# Designing a Nanobody Against a Flavodoxin-like Protein

The target is a flavodoxin-like domain-containing protein from Loigolactobacillus bifermentans, possibly just one domain of it.

Target sequence: MYGGTCQFLNQGNTLLVARQIAVALQRPLVALQPVRAYETAYKTVLQRTQQELQQQQLPALKPLPQSLGQVTQLYLGFPVWWGHLPRPVVTFLKQQYALQVTLTPFCTHEGSHFGSTISELKQLVPAAELQPGLAIRGTNAWCAQRAIQHWLKK

Starting nanobody: QVQLVESGGGLVQAGGSLRLSCAASGFTFGIISTWWYRQAPGKEREWVAAIRAGDGSTWYADSVKGRFTISRDNAKNTVYLQMNSLKPEDTAVYYCNVFDRVTDELYTEYWGQGTQVTVSA

This is the structural model for those sequences.
């Protein structure tokens, strides 16, 4: 009976990793959903995410379960966009920032590993006890079970 | 349109107290969490304290726990940082940071200009 929750942006490869982690931990999975949903066309999403980063936008999120304010362990999953946290994740952390939790990041990436995201997490949730994260290349998300199991044993 | 003004800094002897204020004006709806940061010369900016929108939960950096208290007066749109038992290591420029909802889909982040706190031995 643990107060842990996996959080992720609703994107395919990160969702695959998040599902595997949630099954392994037997914990609920909660998606971060921007009020303005991301488009399905790849090129449009690239342009929007780049603009969001360049302009330091903070996209608003749809309501999240109030139970998130009571968790003690948080696994936070995100794709690495342009080497950074997706802007909706930054919005989440600024609204829920002061979680005195054990925070364990995981990401999907196309070569950057975590990029600047660990440094950004330290700035955004300084009250959290940040744990070693797992970075998985997006093309390997479907077959990440061994890496996840090894990481979770630590 | 949001403006943040920090005040209350100054020179104080070790062991003394100061109360910083972060007054906000031009808010749109959606009260947001407020953060205090500080930056000493030659050091990176570090987080000090935070107060969450809504329930008013508070958090503190280990270096200030038990000495600093963050609080909020919603009627005045002001957040305070009460600093007691001040040490020379607390010398820094103190900044407040908030963000405000500008549309249904977006927030914008704001920083104040900072207020200097100097603690002499």
């Amino acid at each position: 009976m643990y107060g842990g929750t996996c959080q992720f942006l609703n994107q395919g490869n990160t969702l695959l990793v998040a599902r595997q982690i949630a099954v392994a931990l037997q914990r609920p999975l909660v998606a971060l959903q921007p009020v303005r949903a991301y488009e399905t066309a790849y090129k449009t999403v690239l342009q929007r995410t780049q603009q969001e980063l360049q302009q330091q936008q903070l996209p608003a999120l749809k309501p999240l379960p109030q139970s998130l304010g009571q968790v003690t362990q948080l696994y936070l999953g995100f794709p690495v966009w342009w080497g950074h946290l997706p802007r909706p994740v930054v919005t989440f952390l600024k609204q829920q920032y002061a979680l005195q939790v054990t925070l364990t990041p995981f990401c999907t990436h196309e070569g950057s590993h975590f990029g600047s995201t660990i440094s950004e997490l330290k700035q955004l949730v300084p009250a959290a006890e940040l744990q070693p994260g797992l970075a998985i290349r997006g093309t390997n998300a479907w077959c990440a079970q061994r890496a996840i199991q090894h990481w979770l044993k630590k | 349109q949001v403006q943040l003004v920090e005040s209350g800094g100054g020179l104080v002897q070790a062991g003394g107290s100061l109360r910083l204020s972060c007054a906000a004006s031009g808010f749109t709806f959606g009260i947001i969490s407020t953060w205090w940061y500080r930056q000493a010369p030659g050091k990176e900016r570090e987080w000090v304290a935070a107060i969450r929108a809504g329930d008013g939960s508070t958090w503190y950096a280990d270096s200030v726990k038990g000495r600093f208290t963050i609080s909020r007066d919603n009627a005045k749109n002001t957040v305070y940082l009460q600093m007691n038992s001040l040490k020379p290591e607390d010398t820094a420029v103190y900044y407040c940071n908030v963000f405000d909802r500008v549309t249904d889909e977006l927030y914008t982040e704001y920083w104040g200009q900072g207020t200097q706190v100097t603690v002499s031995a």

The target's site combines a strand (Q57 to P59), helical residues including R87, T91 and K94, and loop residues including V35, Y97 and A98. Numbering runs sequentially along each chain, not by an antibody scheme.

All structures and effects here are computed, and none has been confirmed by experiment. Each mutant is compared with the template, the best design so far, and every substitution is in the binder.

## 1. A50Y

A50, in CDR2, rests against target Y97. What does a tyrosine do here?

Result: Predicted affinity is essentially unchanged, and alanine stays. Y50 also reaches target A98, so extra contact need not bring a gain.

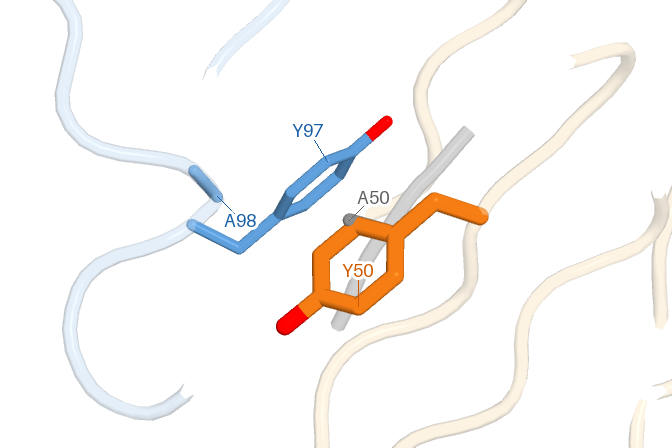
A50Y beside target Y97 and A98, with the old side chain gray, the new one orange and target residues blue. In every panel, a dashed line is a polar contact in that particular model; the discussion ignores those that don't recur across predictions.

## 2. R52Q and F99W

R52, in CDR2, grazes target Y97, while F99, in CDR3, lies against target L58, K94 and Q95. What follows from changing both?

Result: The pair is expected to reduce affinity greatly, leaving no reliable pose. Tryptophan may crowd the site, but R52Q could equally be responsible.

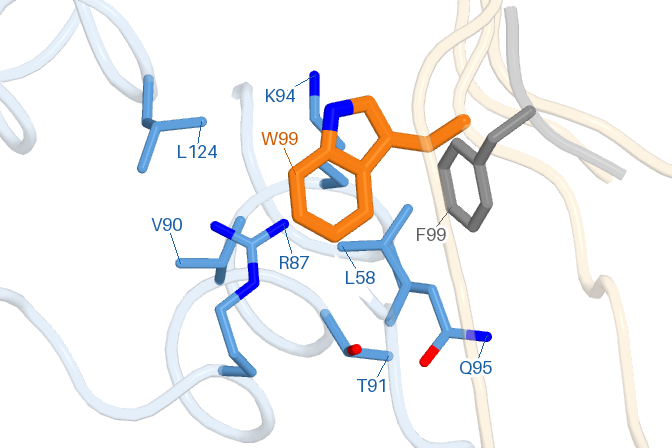
F99W laid onto the template's pose, near target L58, K94 and Q95.

## 3. L106I

L106, in CDR3, contacts target Q57. Does its isomer behave alike?

Result: L106I is expected to reduce affinity sharply, and the complex cannot be modelled confidently. Branching nearer the backbone may disturb the neighbours that pair with the target.

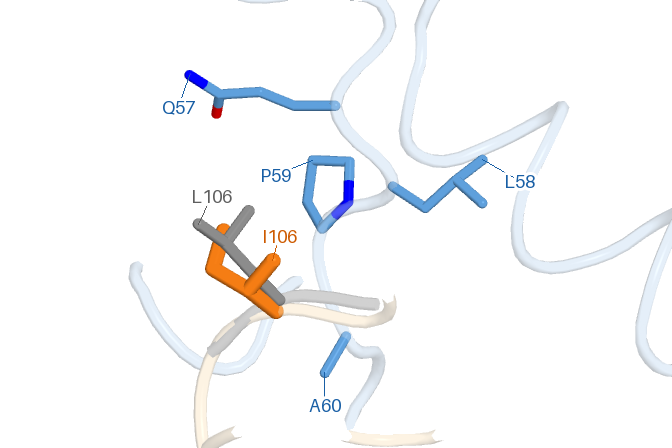
L106I beside target Q57 to A60.

## 4. Y107D

Y107, in CDR3, pairs its backbone with target L58, lies against L58, A60 and T91, and hydrogen-bonds to Q95. How does aspartate compare?

Result: A large reduction in affinity is expected, with no dependable pose. A short, charged side chain probably suits this largely nonpolar patch poorly.

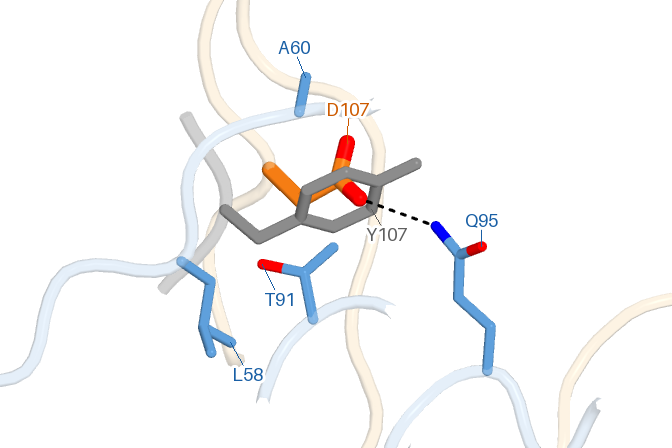
Y107D with target L58, A60, T91 and Q95.

## 5. Y107L

What if leucine faces target L58, A60, T91 and Q95 in place of Y107?

Result: This is expected to reduce affinity, though less than aspartate, and the pose is uncertain. Nonpolar character alone seems not to replace tyrosine's ring and hydroxyl.

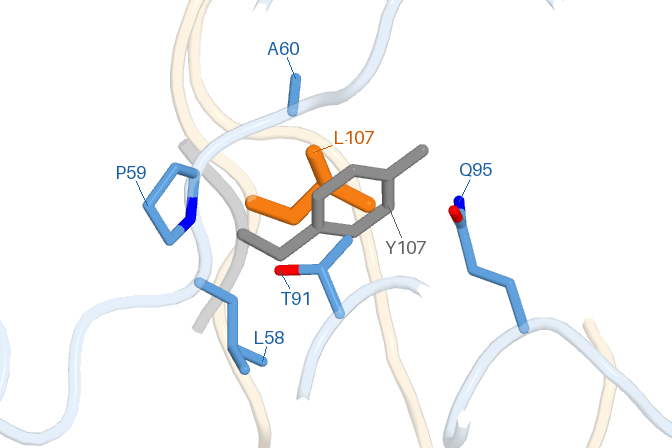
Y107L with target L58, A60, T91 and Q95.

## 6. I32P and D104Y

I32, in CDR1, has no steady target contact, and D104, in CDR3, only brushes target V35 and A60. What do proline and tyrosine bring?

Result: Together they are expected to enhance affinity, and both enter the template. Y104 and binder E105 now contact target V35, and binder E109 gains a salt bridge to target R87. A ring plausibly suits valine better than a charge does, but P32, though still without steady contact, may contribute.

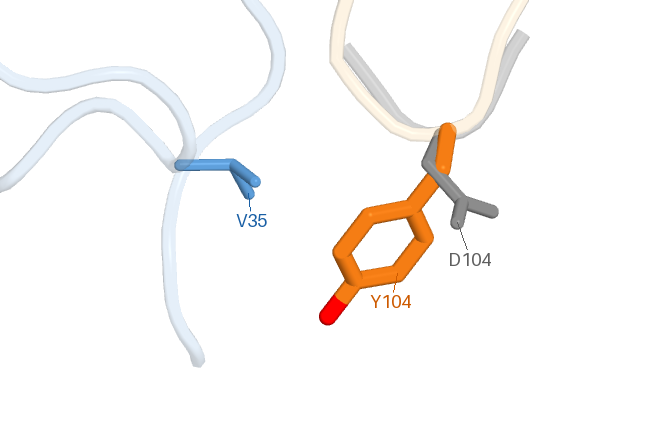
D104Y beside target V35.

## 7. Y107W

Y107 still lies against target L58, A60 and T91. What happens with a larger ring?

Result: Y107W is expected to reduce affinity severely, with no trustworthy pose. Taken with aspartate and leucine, this suggests a space fitted to tyrosine's size and shape.

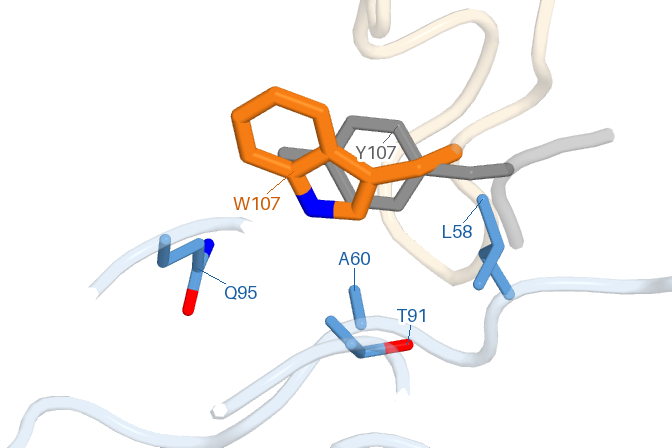
Y107W with target L58, A60, T91 and Q95.

## 8. N97Q

Binder N97, at the base of CDR3, hydrogen-bonds to target K94. Does one more methylene matter?

Result: The substitution is expected to reduce affinity. The bond survives and binder F99 and E109 gain contacts, but framework E44 and R45 lose hydrogen bonds to target S119 and Q123, and A50 leaves target Y97. The longer side chain may shift the whole nanobody.

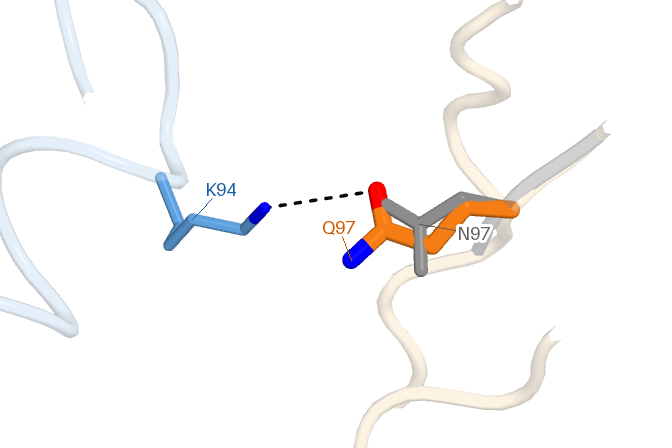
N97Q beside target K94, with the old binder laid onto the new pose.

## 9. F99Y

F99 sits against target L58 and K94. What does adding a hydroxyl do?

Result: F99Y is expected to enhance affinity and joins the template. Y99 touches the same residues, so the contacts do not explain the gain.

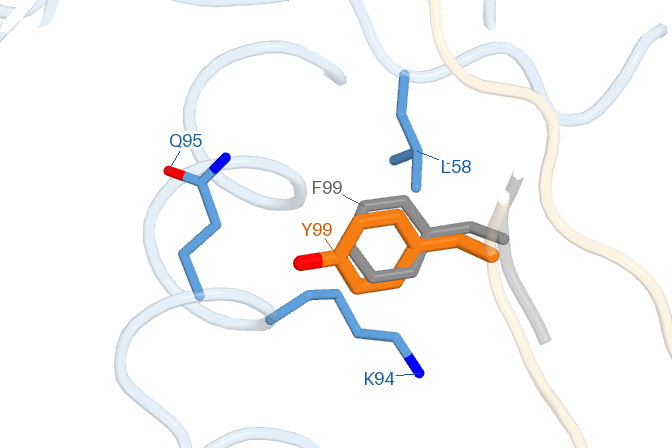
F99Y with target L58, K94 and Q95.

## 10. E109D

E109, in CDR3, pairs its backbone with target Q56 and forms salt bridges with target R87 and K94. How does a shorter acid fare?

Result: Expected affinity falls steeply, and no convincing pose emerges. The charge is unchanged, so side-chain geometry probably matters.

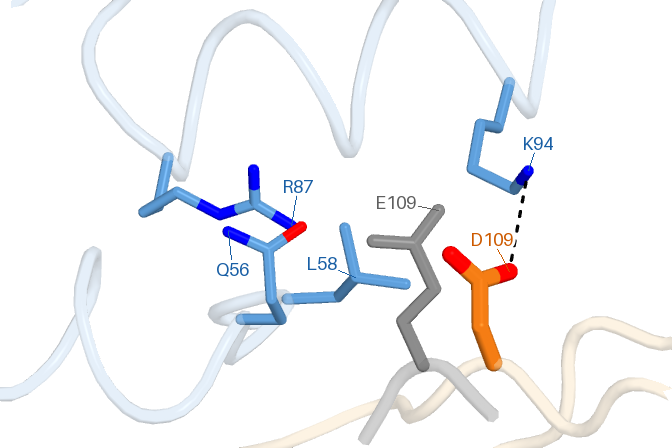
E109D with target Q56, L58, R87 and K94.

## 11. V102P and Y104D

In CDR3, V102 makes no lasting target contact, while Y104 covers target V35. What comes of adding proline and restoring aspartate?

Result: This mutant is expected to reduce affinity greatly, and its placement is unresolved. Proline may distort the loop, or losing the ring may cost packing; the two cannot be separated.

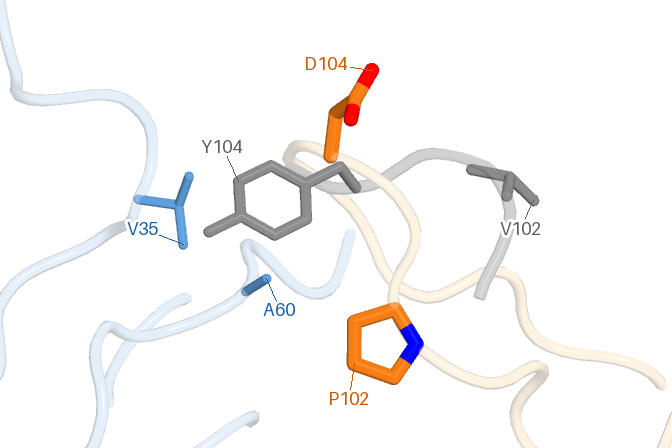
Y104D and V102P, with target V35 and A60.

## 12. T108L

T108, in CDR3, lightly touches target Q55 and Q56. What changes with leucine?

Result: T108L is expected to enhance affinity and is carried forward. L108 settles against target Q57, while binder E109 gains packing on target Q56 and L58 but loses its K94 salt bridge. Leucine probably covers the glutamine's methylenes better than threonine can.

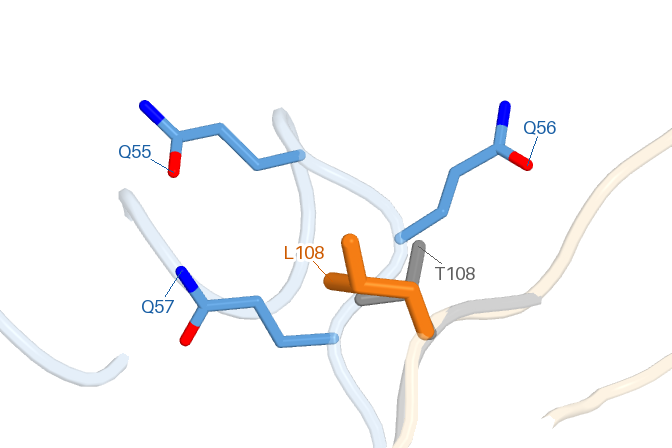
T108L beside target Q55, Q56 and Q57.

## 13. E109D

E109 now contacts target Q56 and L58 and forms a salt bridge with R87. How does aspartate behave next to binder L108?

Result: It is again expected to reduce affinity, though less drastically. D109 keeps those contacts and adds a salt bridge to target K94, while binder W35 loses its packing on that lysine. The shorter acid may engage K94 at the tryptophan's expense.

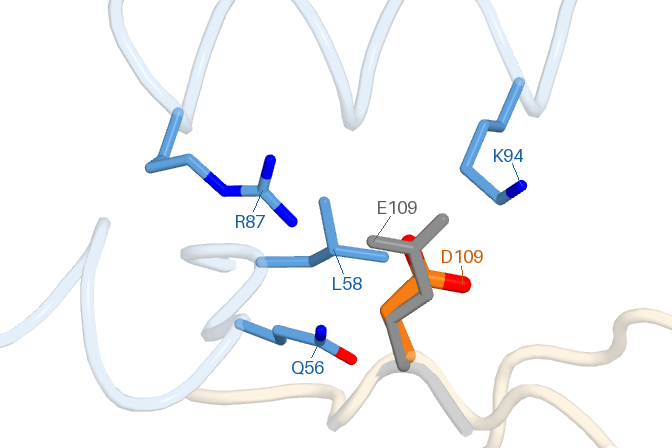
E109D in the L108 template, with target Q56, L58, R87 and K94.

## 14. E109N

What if a neutral amide replaces E109 against target Q56, L58 and R87?

Result: A large loss of affinity is expected, without a credible pose. Asparagine fares worse than the similarly sized aspartate in this template, suggesting that negative charge matters near target R87.

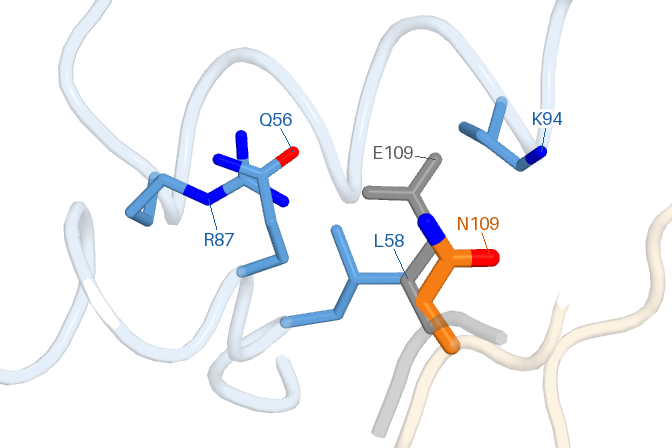
E109N with target Q56, L58, R87 and K94.

## 15. Y99Q and E105L

Y99 lies against target L58 and K94. E105, also in CDR3, contacts target V35 and R36 and pairs its backbone with A60. What do these substitutions do together?

Result: They are expected to reduce affinity markedly, and the pose becomes unreliable. Lost nonpolar packing at 99 or lost negative charge near target R36 could each explain it.

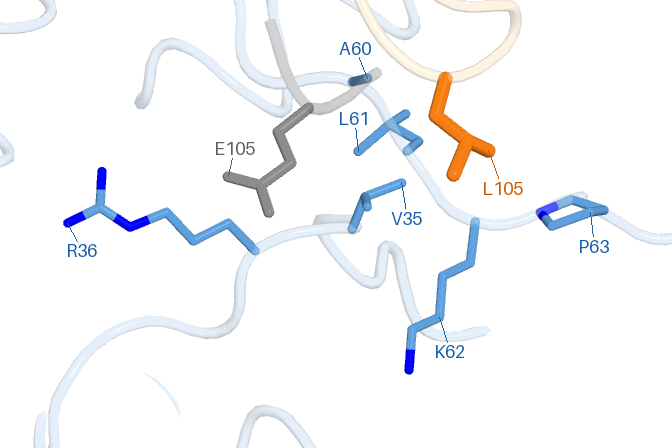
E105L laid onto the template's pose, near target V35, R36 and A60.

## 16. W35Y

W35, in CDR1, spans target K94 and Y97. How does tyrosine compare?

Result: W35Y is expected to reduce affinity greatly. Y35 keeps only target Y97, and binder E109 regains the salt bridge to target K94 but loses its backbone bond and packing with Q56. The smaller ring seems unable to support the same arrangement.

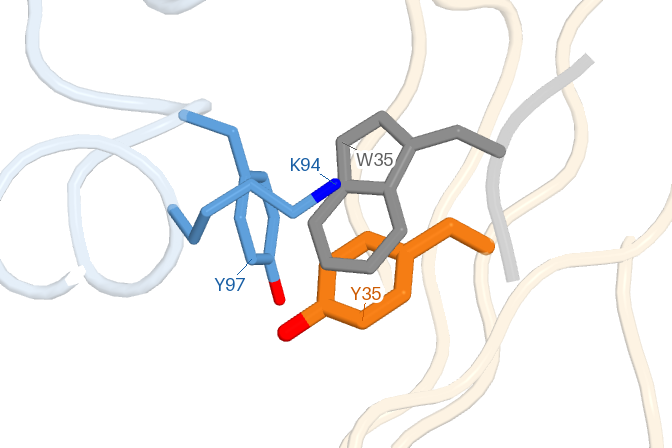
W35Y with target K94 and Y97.

## 17. W35F

And what if phenylalanine takes W35's place against target K94 and Y97?

Result: Expected affinity drops, though less than with tyrosine. F35 keeps both contacts, binder W47 reaches target Y97 and E109 bridges to target K94, but framework Y37 and R45 lose contacts with target Q123. Tryptophan's breadth may keep the framework seated.

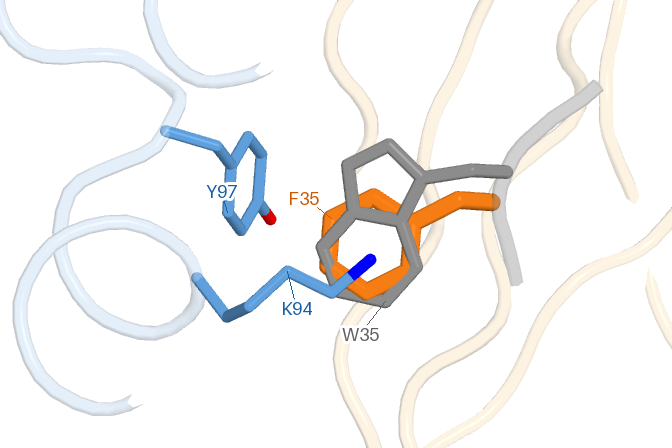
W35F with target K94 and Y97.

## 18. Y99L

Y99 contacts target L58 and K94. What does a side chain without a ring do?

Result: Predicted affinity stays about level, and tyrosine is retained. L99 keeps both contacts, while gains elsewhere at target K94 and A98 may offset losses at Q123 and L58. A ring appears dispensable here.

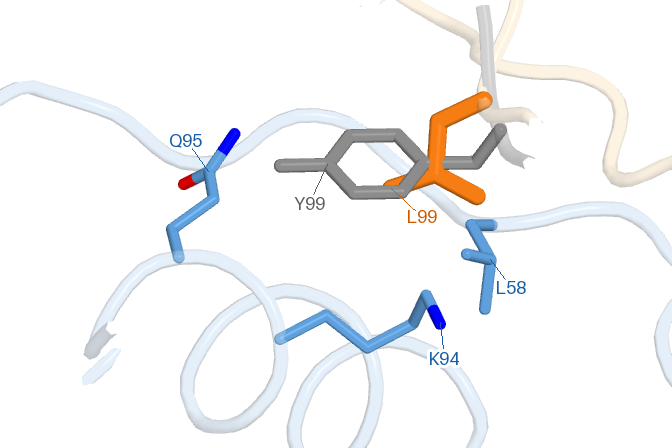
Y99L with target L58, K94 and Q95.

## What this target wants

The best design is mutant 12, carrying I32P, F99Y, D104Y and T108L. It has a confidently modelled interface and is expected to bind far more strongly than the starting nanobody.

Final sequence: QVQLVESGGGLVQAGGSLRLSCAASGFTFGIPSTWWYRQAPGKEREWVAAIRAGDGSTWYADSVKGRFTISRDNAKNTVYLQMNSLKPEDTAVYYCNVYDRVTYELYLEYWGQGTQVTVSA

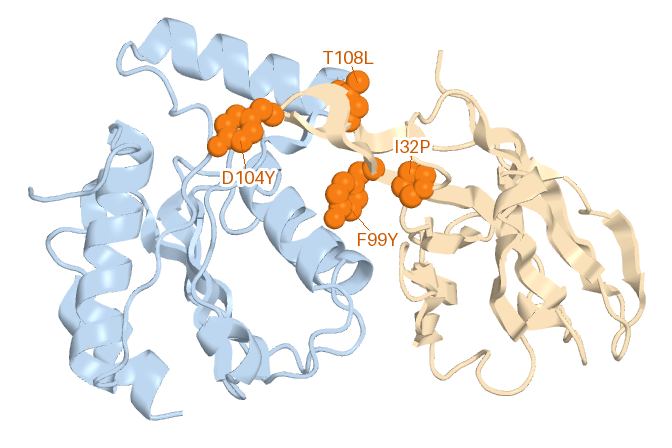
The final complex, with the target pale blue, the binder pale orange and the substituted side chains as orange spheres.

The predictions favor a CDR3 running along the target's strand, with binder E105, Y107 and E109 making backbone hydrogen bonds to target A60, L58 and Q56. They favor tyrosine at 107, leucines at 106 and 108 against target Q57, and glutamate at 109 facing target R87. Y104 over target V35 is favored too, though its gain was seen only together with P32.

Around target K94, the preferred binder residues are tryptophan at 35, asparagine at 97, and tyrosine or leucine at 99. Framework Y37, E44, R45 and W47 complete the interface at target S119, Q123 and P126.

The predictions argue against isoleucine at 106, aspartate, leucine or tryptophan at 107, a shorter or neutral residue at 109, a smaller ring at 35, and glutamine at 97. An added contact or salt bridge is not enough by itself: several mutants gain one while losing contacts elsewhere, and their predicted affinity does not rise.